The target is an archaeal iron-sulfur cluster assembly accessory protein, or possibly one domain of it.

Target sequence: MGKKMNNIITLTPKAVEKAKSFSEKRGGYVKFGIRKGGCSGYMYDIGFAKEVSEGDALVRQDGAEVVVPSGAKEFLRGSTIDYQDSLMGAGFRIQNPNVTKSCKCGHSVK

The site spans strands that include Met43 to Phe48, a helix bearing Phe22 and Arg26, and loops around Gly38, Met88 and Cys105. The binder is an 81-residue miniprotein.

Starting sequence: SSEDEELFYYYLQILKQLYEAGKKDPYVSKKIRLRNNKEYIISVYKNENDDYVLYMRRGNEELYFIADSLEEIARKLLAIR

The two are predicted to dock like this:
Amino acid sequence: MGKKMNNIITLTPKAVEKAKSFSEKRGGYVKFGIRKGGCSGYMYDIGFAKEVSEGDALVRQDGAEVVVPSGAKEFLRGSTIDYQDSLMGAGFRIQNPNVTKSCKCGHSVK
Amino acid sequence: SSEDEELFYYYLQILKQLYEAGKKDPYVSKKIRLRNNKEYIISVYKNENDDYVLYMRRGNEELYFIADSLEEIARKLLAIR
Repeated sequence: MGKKMNNIITLTPKAVEKAKSFSEKRGGYVKFGIRKGGCSGYMYDIGFAKEVSEGDALVRQDGAEVVVPSGAKEFLRGSTIDYQDSLMGAGFRIQNPNVTKSCKCGHSVK
Repeated sequence: SSEDEELFYYYLQILKQLYEAGKKDPYVSKKIRLRNNKEYIISVYKNENDDYVLYMRRGNEELYFIADSLEEIARKLLAIR
């Protein structure tokens, strides 16, 4: 019951593998955050963090460690992070069950 | 090839323009037609750790690609067939 109490987000196996690869290559952590912007009010802020700041969540899953900034915890809670290798090539995708609409630009969420 | 080099430079110039515009407004995006004749919405920003991030969308497909340089992103765009 409490064994996943720090796992705000869930990573797919491919996302775990890729996050580990990034951390091994660069040191630090892949970061999944948000920032204000766009017509819907928020945008995902995916990037890389050298260290874990006070109040941030360090999510550990299957040997991967990723950061969720303190301001993004509740917005991202319950999200699944995938790493896809599609015809558009490779990259991260966020599947957030709490997002009700993205704006027409395709960049913003709420 | 010469076509690949010209196309690479073309993509790189667009990415540089997007990056500069995005410094003041991270909402900035551009519709771009790639060599596969499909249109994508793209945006580029630099995070706090000096990484470049490409946002890319077409229809219901989207992704975030983390790169070390705009040149790496241009190569990614060139590779889409």

Every structure and binding outcome here is computed, not measured. Mutations are always in the binder, and each variant is compared with the working design, the best so far.

What happens with Ser43→Tyr + Asn49→Gln + Leu63→His? Predicted affinity is far lower. Originally, Ser43 hydrogen-bonds to the target's His107, Asn49 rests on its Phe48, and Leu63 lies against its Met88 and Gly91. The variant has no reliably modelled binding position, so its new contacts are unknown and no single mutation can be blamed.

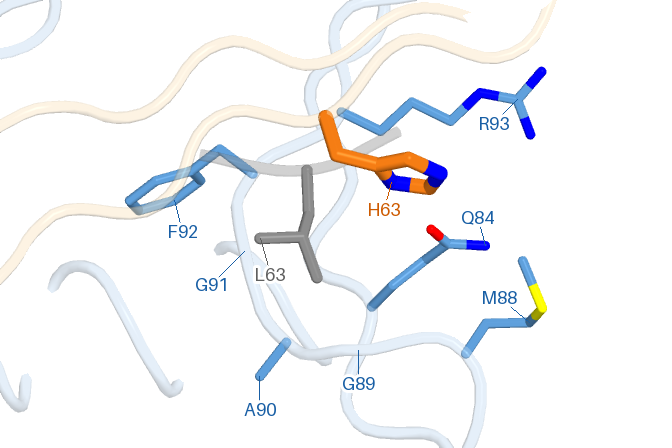
Leu63→His near the target's Met88 and Gly91, with the old side chain gray, the new one orange and target residues blue. Here and below, any dashes link polar atoms that lie close in one sampled model; only those that persist from model to model count as bonds in the text.

How does Ile66→Tyr fare? Computed binding drops sharply. Ile66, on the binder's fourth strand, fits against the target's Phe22, Gly47 and Phe92. With tyrosine, the complex cannot be modelled with confidence. A long ring with a polar tip may be a poor fit for this hydrophobic patch.

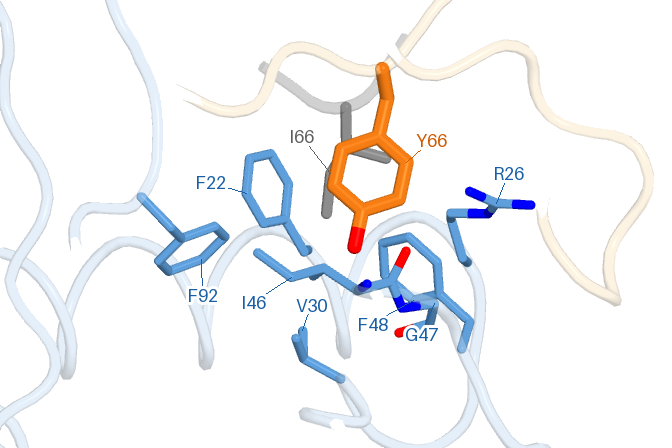
Ile66→Tyr with the target's Phe22, Gly47 and Phe92.

What does Arg57→Leu do? It lowers predicted affinity. From the third strand, arginine hydrogen-bonds to the backbone of the target's Cys105 and touches its Gly106. Leucine keeps the Gly106 contact but has no side-chain donor, so the missing hydrogen bond is the likely cost.

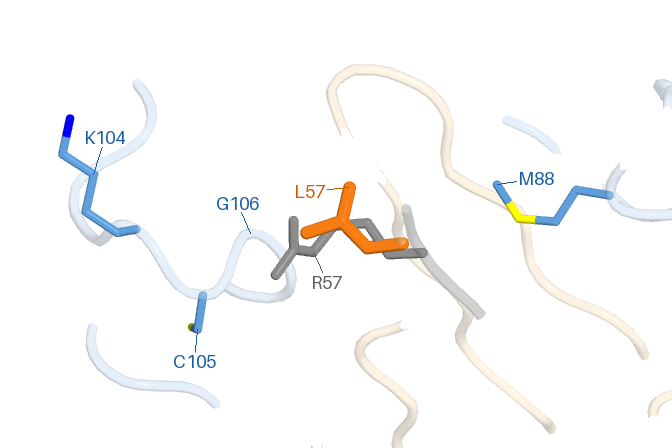
Arg57→Leu beside the target's Cys105 and Gly106.

What comes of Asp51→Tyr? Computed binding stays about level. Asp51, also on the third strand, forms a salt bridge with the target's Arg26. Tyrosine instead hydrogen-bonds to that arginine and leans on both it and the target's Phe48, apparently an even trade. The starting sequence remains the working design.

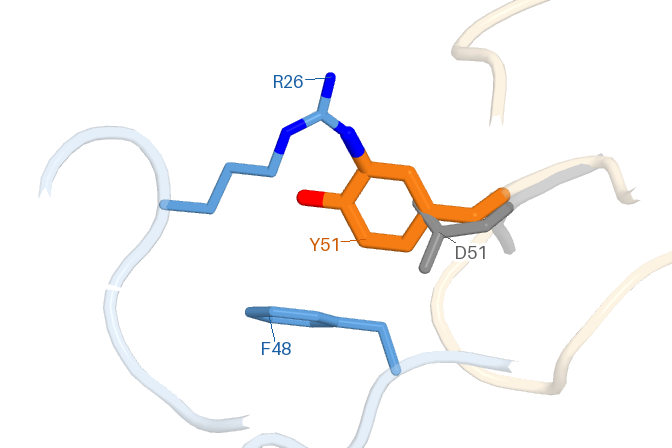
Asp51→Tyr with the target's Arg26 and Phe48.

What is the effect of Gly22→Phe? Predicted affinity is much higher, and this becomes the working design. The glycine, in the first helix, has no lasting contact, whereas phenylalanine lies against the target's Arg35 and Met43, whose long side chains offer good surfaces for a ring.

The binder also shifts: its Pro26 gains a backbone hydrogen bond with the target's Gly38, and its Tyr27 and Tyr45 meet the target's Gly41 and Met43, respectively. The benefit probably comes from both the ring and the new seating.

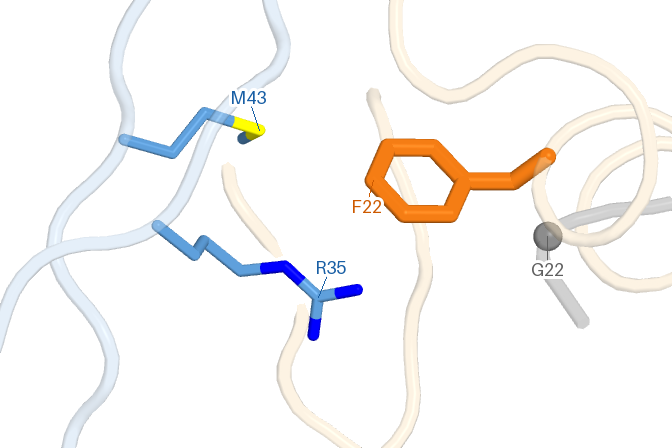
Gly22→Phe with the target's Arg35 and Met43.

How does Asp51→Leu + Met56→Gly + Phe65→Tyr compare? Computed binding goes down steeply. Beforehand, Asp51 pairs with the target's Arg26, Met56 touches its Met88, and Phe65 grazes its Ala90. No dependable complex emerges for the variant. Removing a charge pair or putting flexible glycine in a strand could each hurt, but the three effects cannot be separated.

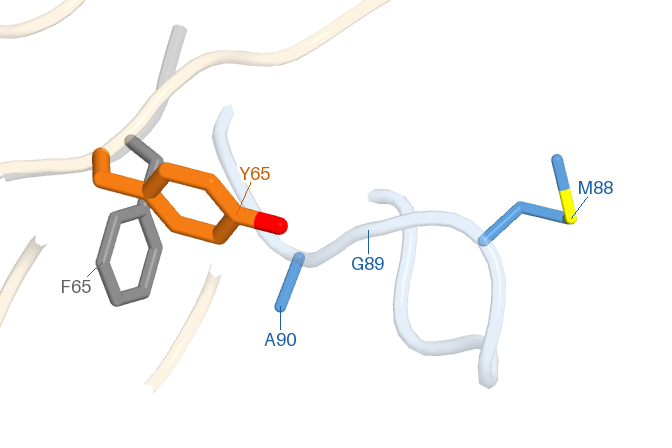
Phe65→Tyr near the target's Met88, Gly89 and Ala90.

What follows from Tyr64→Leu? Predicted affinity falls a long way. Tyr64, on the fourth strand, contacts the target's Met43, Tyr44 and Ile46 and hydrogen-bonds to the Tyr44 backbone. Leucine keeps the packing on Tyr44 and Ile46, along with a backbone pairing to the target's Phe92, but loses Met43 and the bond to Tyr44.

Elsewhere, the binder's Pro26 and Ile66 lose their holds on the target's Gly38 and Phe92, and new contacts along the target's Tyr44 to Ile46 do not compensate. Tyrosine's reach and hydroxyl both seem to matter.

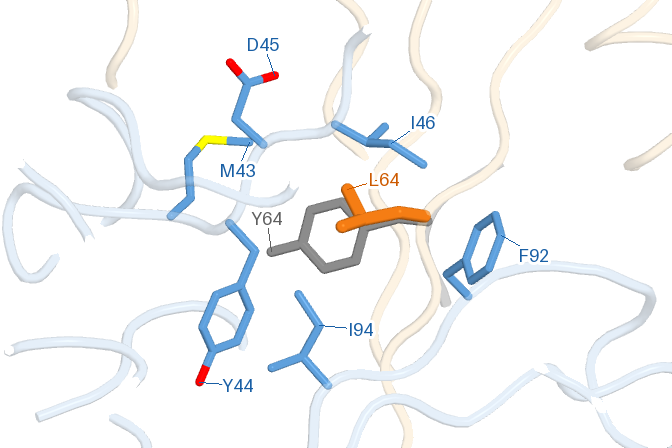
Tyr64→Leu among the target's Met43, Tyr44, Ile46 and Phe92.

Where does Glu48→Tyr lead? Computed binding goes down. In this working design, Glu48 on the second strand forms a salt bridge with the target's Lys31. Tyrosine replaces it with packing on Lys31 and the target's Asp45, and the binder's Asn60 loses a backbone hydrogen bond to the target's Arg93. In this arrangement the ring seems worth less than what it displaces.

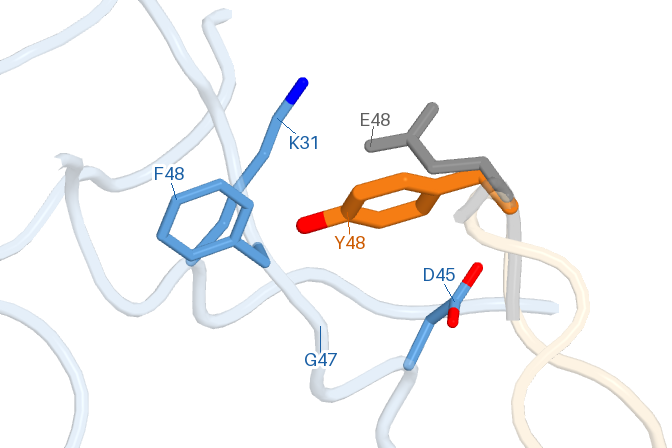
Glu48→Tyr beside the target's Lys31 and Asp45.

What about Lys38→Phe + Asn47→Ser + Leu63→Trp? Predicted affinity is higher, and all three mutations are carried forward. On the second strand, Phe38 reaches the target's Met88, where lysine had no stable partner, while Ser47 lacks the asparagine's hydrogen bond to the target's Ile46 backbone and only brushes its Gly47 and Phe48.

Where Leu63 met the target's Met88 and Gly91, tryptophan spreads across Gln84, Met88, Gly89, Ala90 and Arg93 and hydrogen-bonds to Gln84. The binder shifts, its Asn36 and Tyr40 bonding to the backbone of the target's Leu87 and Met88, while its Phe22 and Pro26 let go of the target's Met43 and Gly38. Fuller coverage of the Met88 loop plausibly helps, though no mutation can be credited alone.

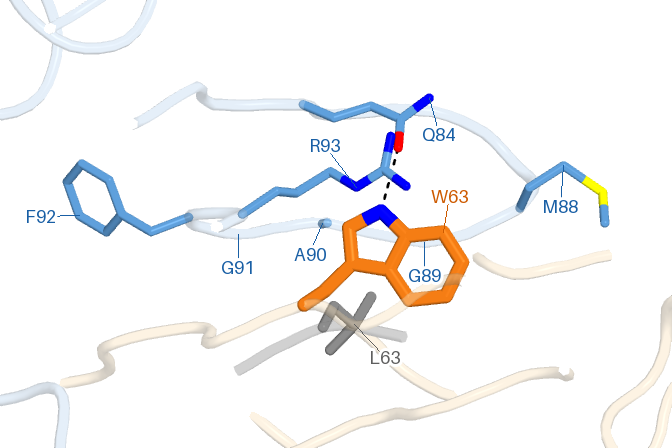
Leu63→Trp with the target's Gln84, Met88, Ala90 and Arg93.

How does Asn60→Glu turn out? Computed binding is essentially unchanged. Neither residue at this loop position holds a consistent contact with the target, so the added charge apparently has little to act on.

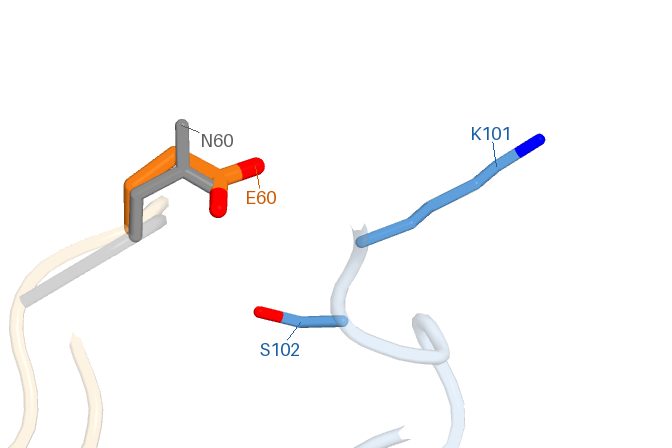
Asn60→Glu near the target's Lys101 and Ser102.

What does Glu48→Tyr do in the present working design? Predicted affinity rises, and the mutation is kept. Here Glu48 has no regular partner, so there is no salt bridge to give up, and tyrosine settles against the target's Lys31, Asp45 and Gly47.

The binder's Phe22 and Pro26 regain the target's Met43 and Gly38, although some other contacts go, including that of its Asn49 with the target's Phe48. The reversal suggests that a mutation's value depends on what the old residue is doing in that particular design.

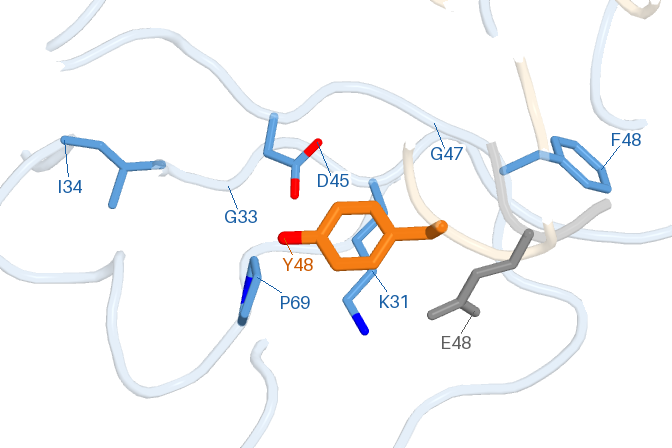
Glu48→Tyr with the target's Lys31, Asp45 and Gly47.

What results from Lys76→Val? Predicted affinity is lower. From the second helix, lysine forms a salt bridge with the target's Asp85 and rests on its Ala90. Short, uncharged valine only skims Ala90, and the binder's Asn36 loses its bond to the target's Leu87. Length and positive charge both appear useful here.

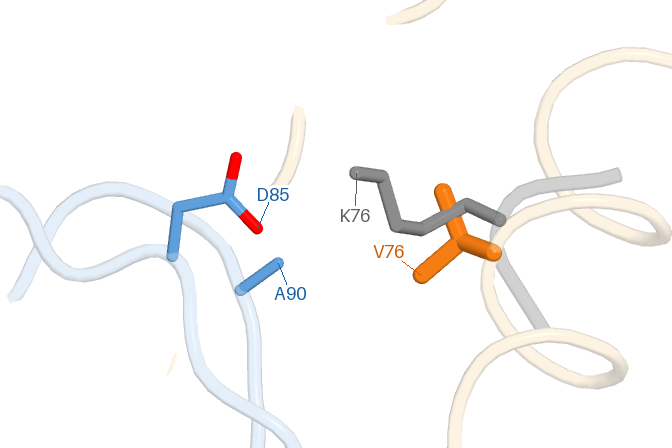
Lys76→Val with the target's Asp85 and Ala90.

How does the design respond to Phe65→Ser? Computed binding declines. The fourth-strand phenylalanine covers the target's Ala90 and Gly91, which serine hardly reaches. The binder's Lys76 also loses the target's Asp85 and Ala90, so the ring may help hold this region together. A new salt bridge from the binder's Glu62 to the target's Lys101 does not make up the difference.

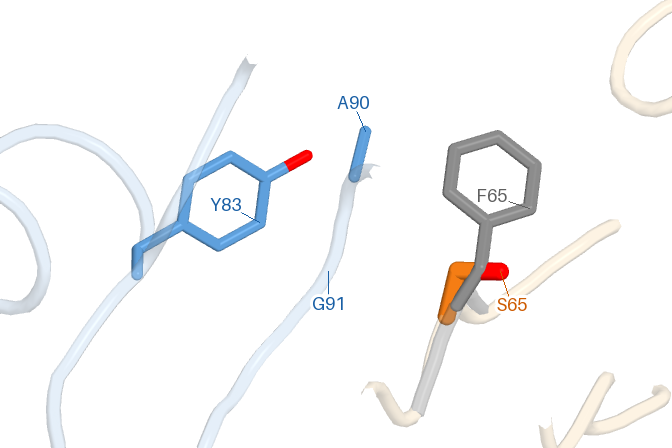
Phe65→Ser beside the target's Ala90 and Gly91.

What happens with Arg58→Leu? Predicted affinity holds roughly steady, and the variant is not adopted. Arg58, on the third strand, lies against the target's Met88, while leucine makes only glancing contact. The bond from the binder's Asn36 to the target's Leu87 also disappears, so neither contact seems essential.

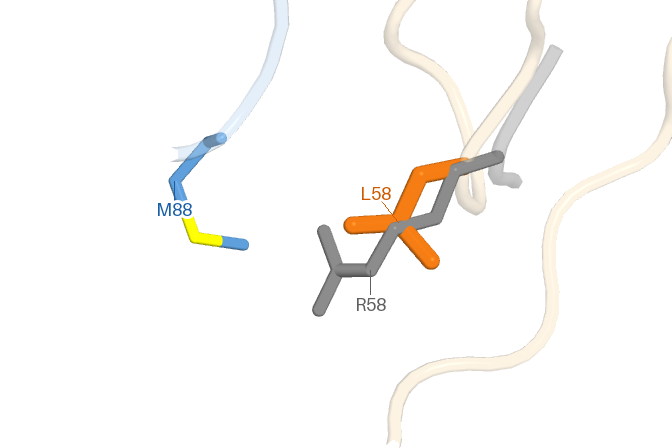
Arg58→Leu beside the target's Met88.

And Ile41→Gln? There is no real change in computed binding. Neither side chain at this second-strand position stays in touch with the target, which probably explains the indifference.

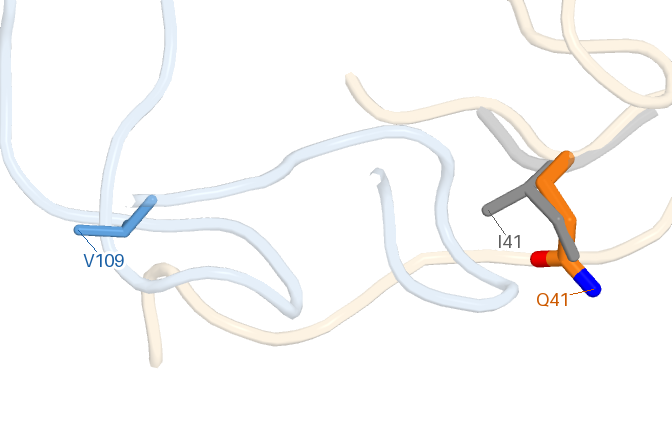
Ile41→Gln near the target's Val109.

What comes of Ile80→Leu? Predicted affinity is about the same, so the working design stands. Near the binder's C-terminus, isoleucine lightly touches the target's Ser86 to Gly89, and leucine sits more firmly on Leu87 and Gly89. Exchanging these similar side chains brings no evident advantage.

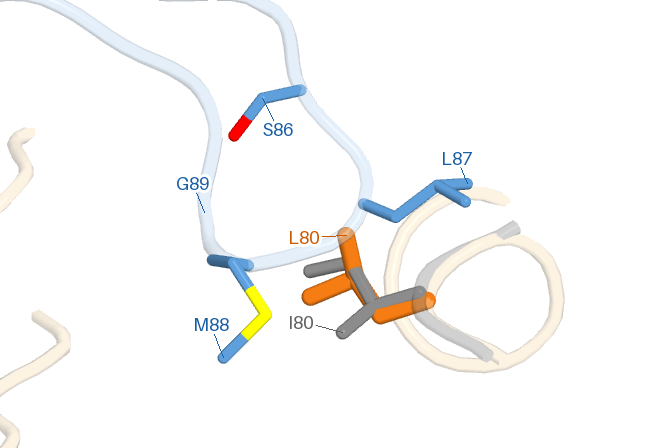
Ile80→Leu along the target's Ser86 to Gly89.

How does Tyr45→Ile + Val53→Trp + Asp68→Gln fare? Computed binding goes down heavily. Tyr45, on the second strand, contacts the target's Arg35 and Met43 and bonds to its Tyr44 backbone; isoleucine retains only Met43. Val53 just reaches the target's Ile46, whereas tryptophan presses on its Tyr44 and Asp45 and hydrogen-bonds to Asp45. Gln68 still touches the target's Arg26 but lacks the aspartate's salt bridge.

The binder's Phe22 also loses the target's Arg35. The losses seem to outweigh the new contacts, but each mutation's share is unknown.

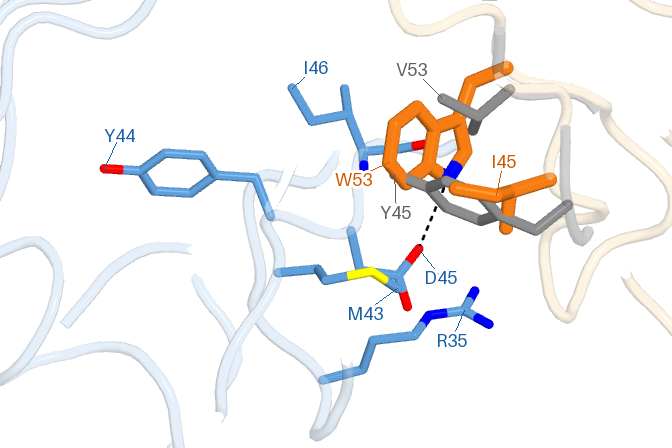
Tyr45→Ile + Val53→Trp with the target's Arg35 and Met43 to Ile46.

What is the effect of Tyr48→His? Predicted affinity decreases. Tyrosine lies against the target's Lys31, Asp45 and Gly47, while the smaller histidine only grazes Lys31 and Asp45. Next door, the binder's Ser47 loses the hydrogen bonds it now makes to the target's Asp45 and Ile46 backbone. The larger ring may steady this stretch of strand.

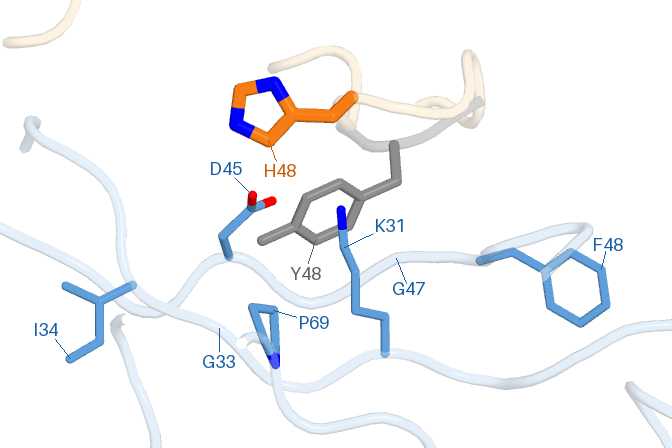
Tyr48→His with the target's Lys31, Asp45 and Gly47.

Where does Ser47→Glu lead? Computed binding goes down. Serine's hydrogen bonds to the target's Asp45 and Ile46 backbone give way to a salt bridge with its Lys31 and contact with its Gly47, but glutamate also puts a negative charge close to Asp45. The binder's Phe22 and Tyr45 both lose the target's Met43. Repulsion and lost contacts probably outweigh the new charge pair.

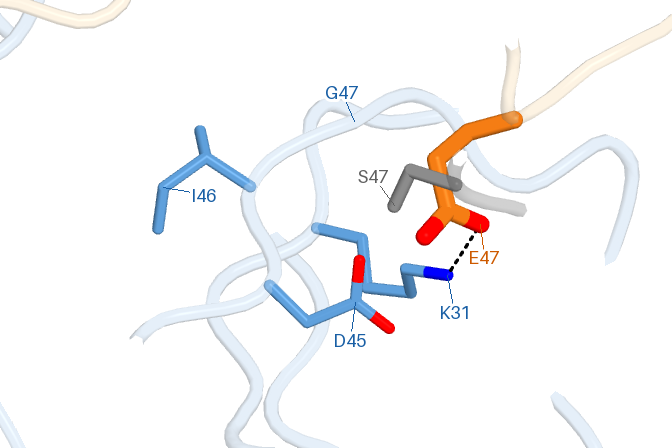
Ser47→Glu with the target's Lys31, Asp45 and Ile46.

The best design overall carries Gly22→Phe + Lys38→Phe + Asn47→Ser + Glu48→Tyr + Leu63→Trp. Its interface is modelled with confidence, and its predicted affinity is far higher than that of the starting design.

Final sequence: SSEDEELFYYYLQILKQLYEAFKKDPYVSKKIRLRNNFEYIISVYKSYNDDYVLYMRRGNEEWYFIADSLEEIARKLLAIR

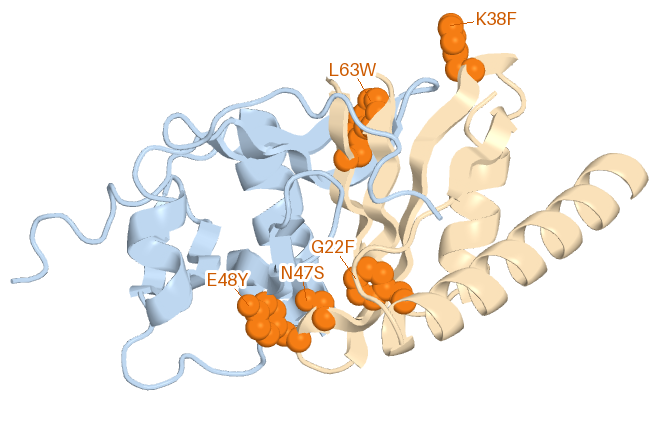
The whole final complex, with the target pale blue, the binder pale orange and side chains that differ from the start shown as orange spheres.

For this target, the predictions favor aromatic side chains spread over the strands and the Met88 loop. The clearest cases are the binder's Phe22 against the target's Arg35 and Met43, and its Tyr64 along the target's Met43 to Ile46. Ile66 suits the hydrophobic patch at the target's Phe92, and Phe65 covers its Ala90 and Gly91. Tyr48 is favored once glutamate there has no salt bridge to lose. Phe38 and Trp63, both on the target's Met88, are supported only as a group with Ser47.

Among polar contacts, the predictions favor a long positive side chain at binder position 76 for the target's Asp85, a donor at 57 for its Cys105 backbone, and a small, neutral hydrogen-bonding residue at 47 beside its Asp45. Binder positions 41, 51, 58, 60 and 80 tolerate the single substitutions tried. The changes to avoid, by these predictions, are smaller side chains in place of the rings at 48, 64 and 65, tyrosine at 66, short nonpolar residues at 57 and 76, and a negative charge at 47.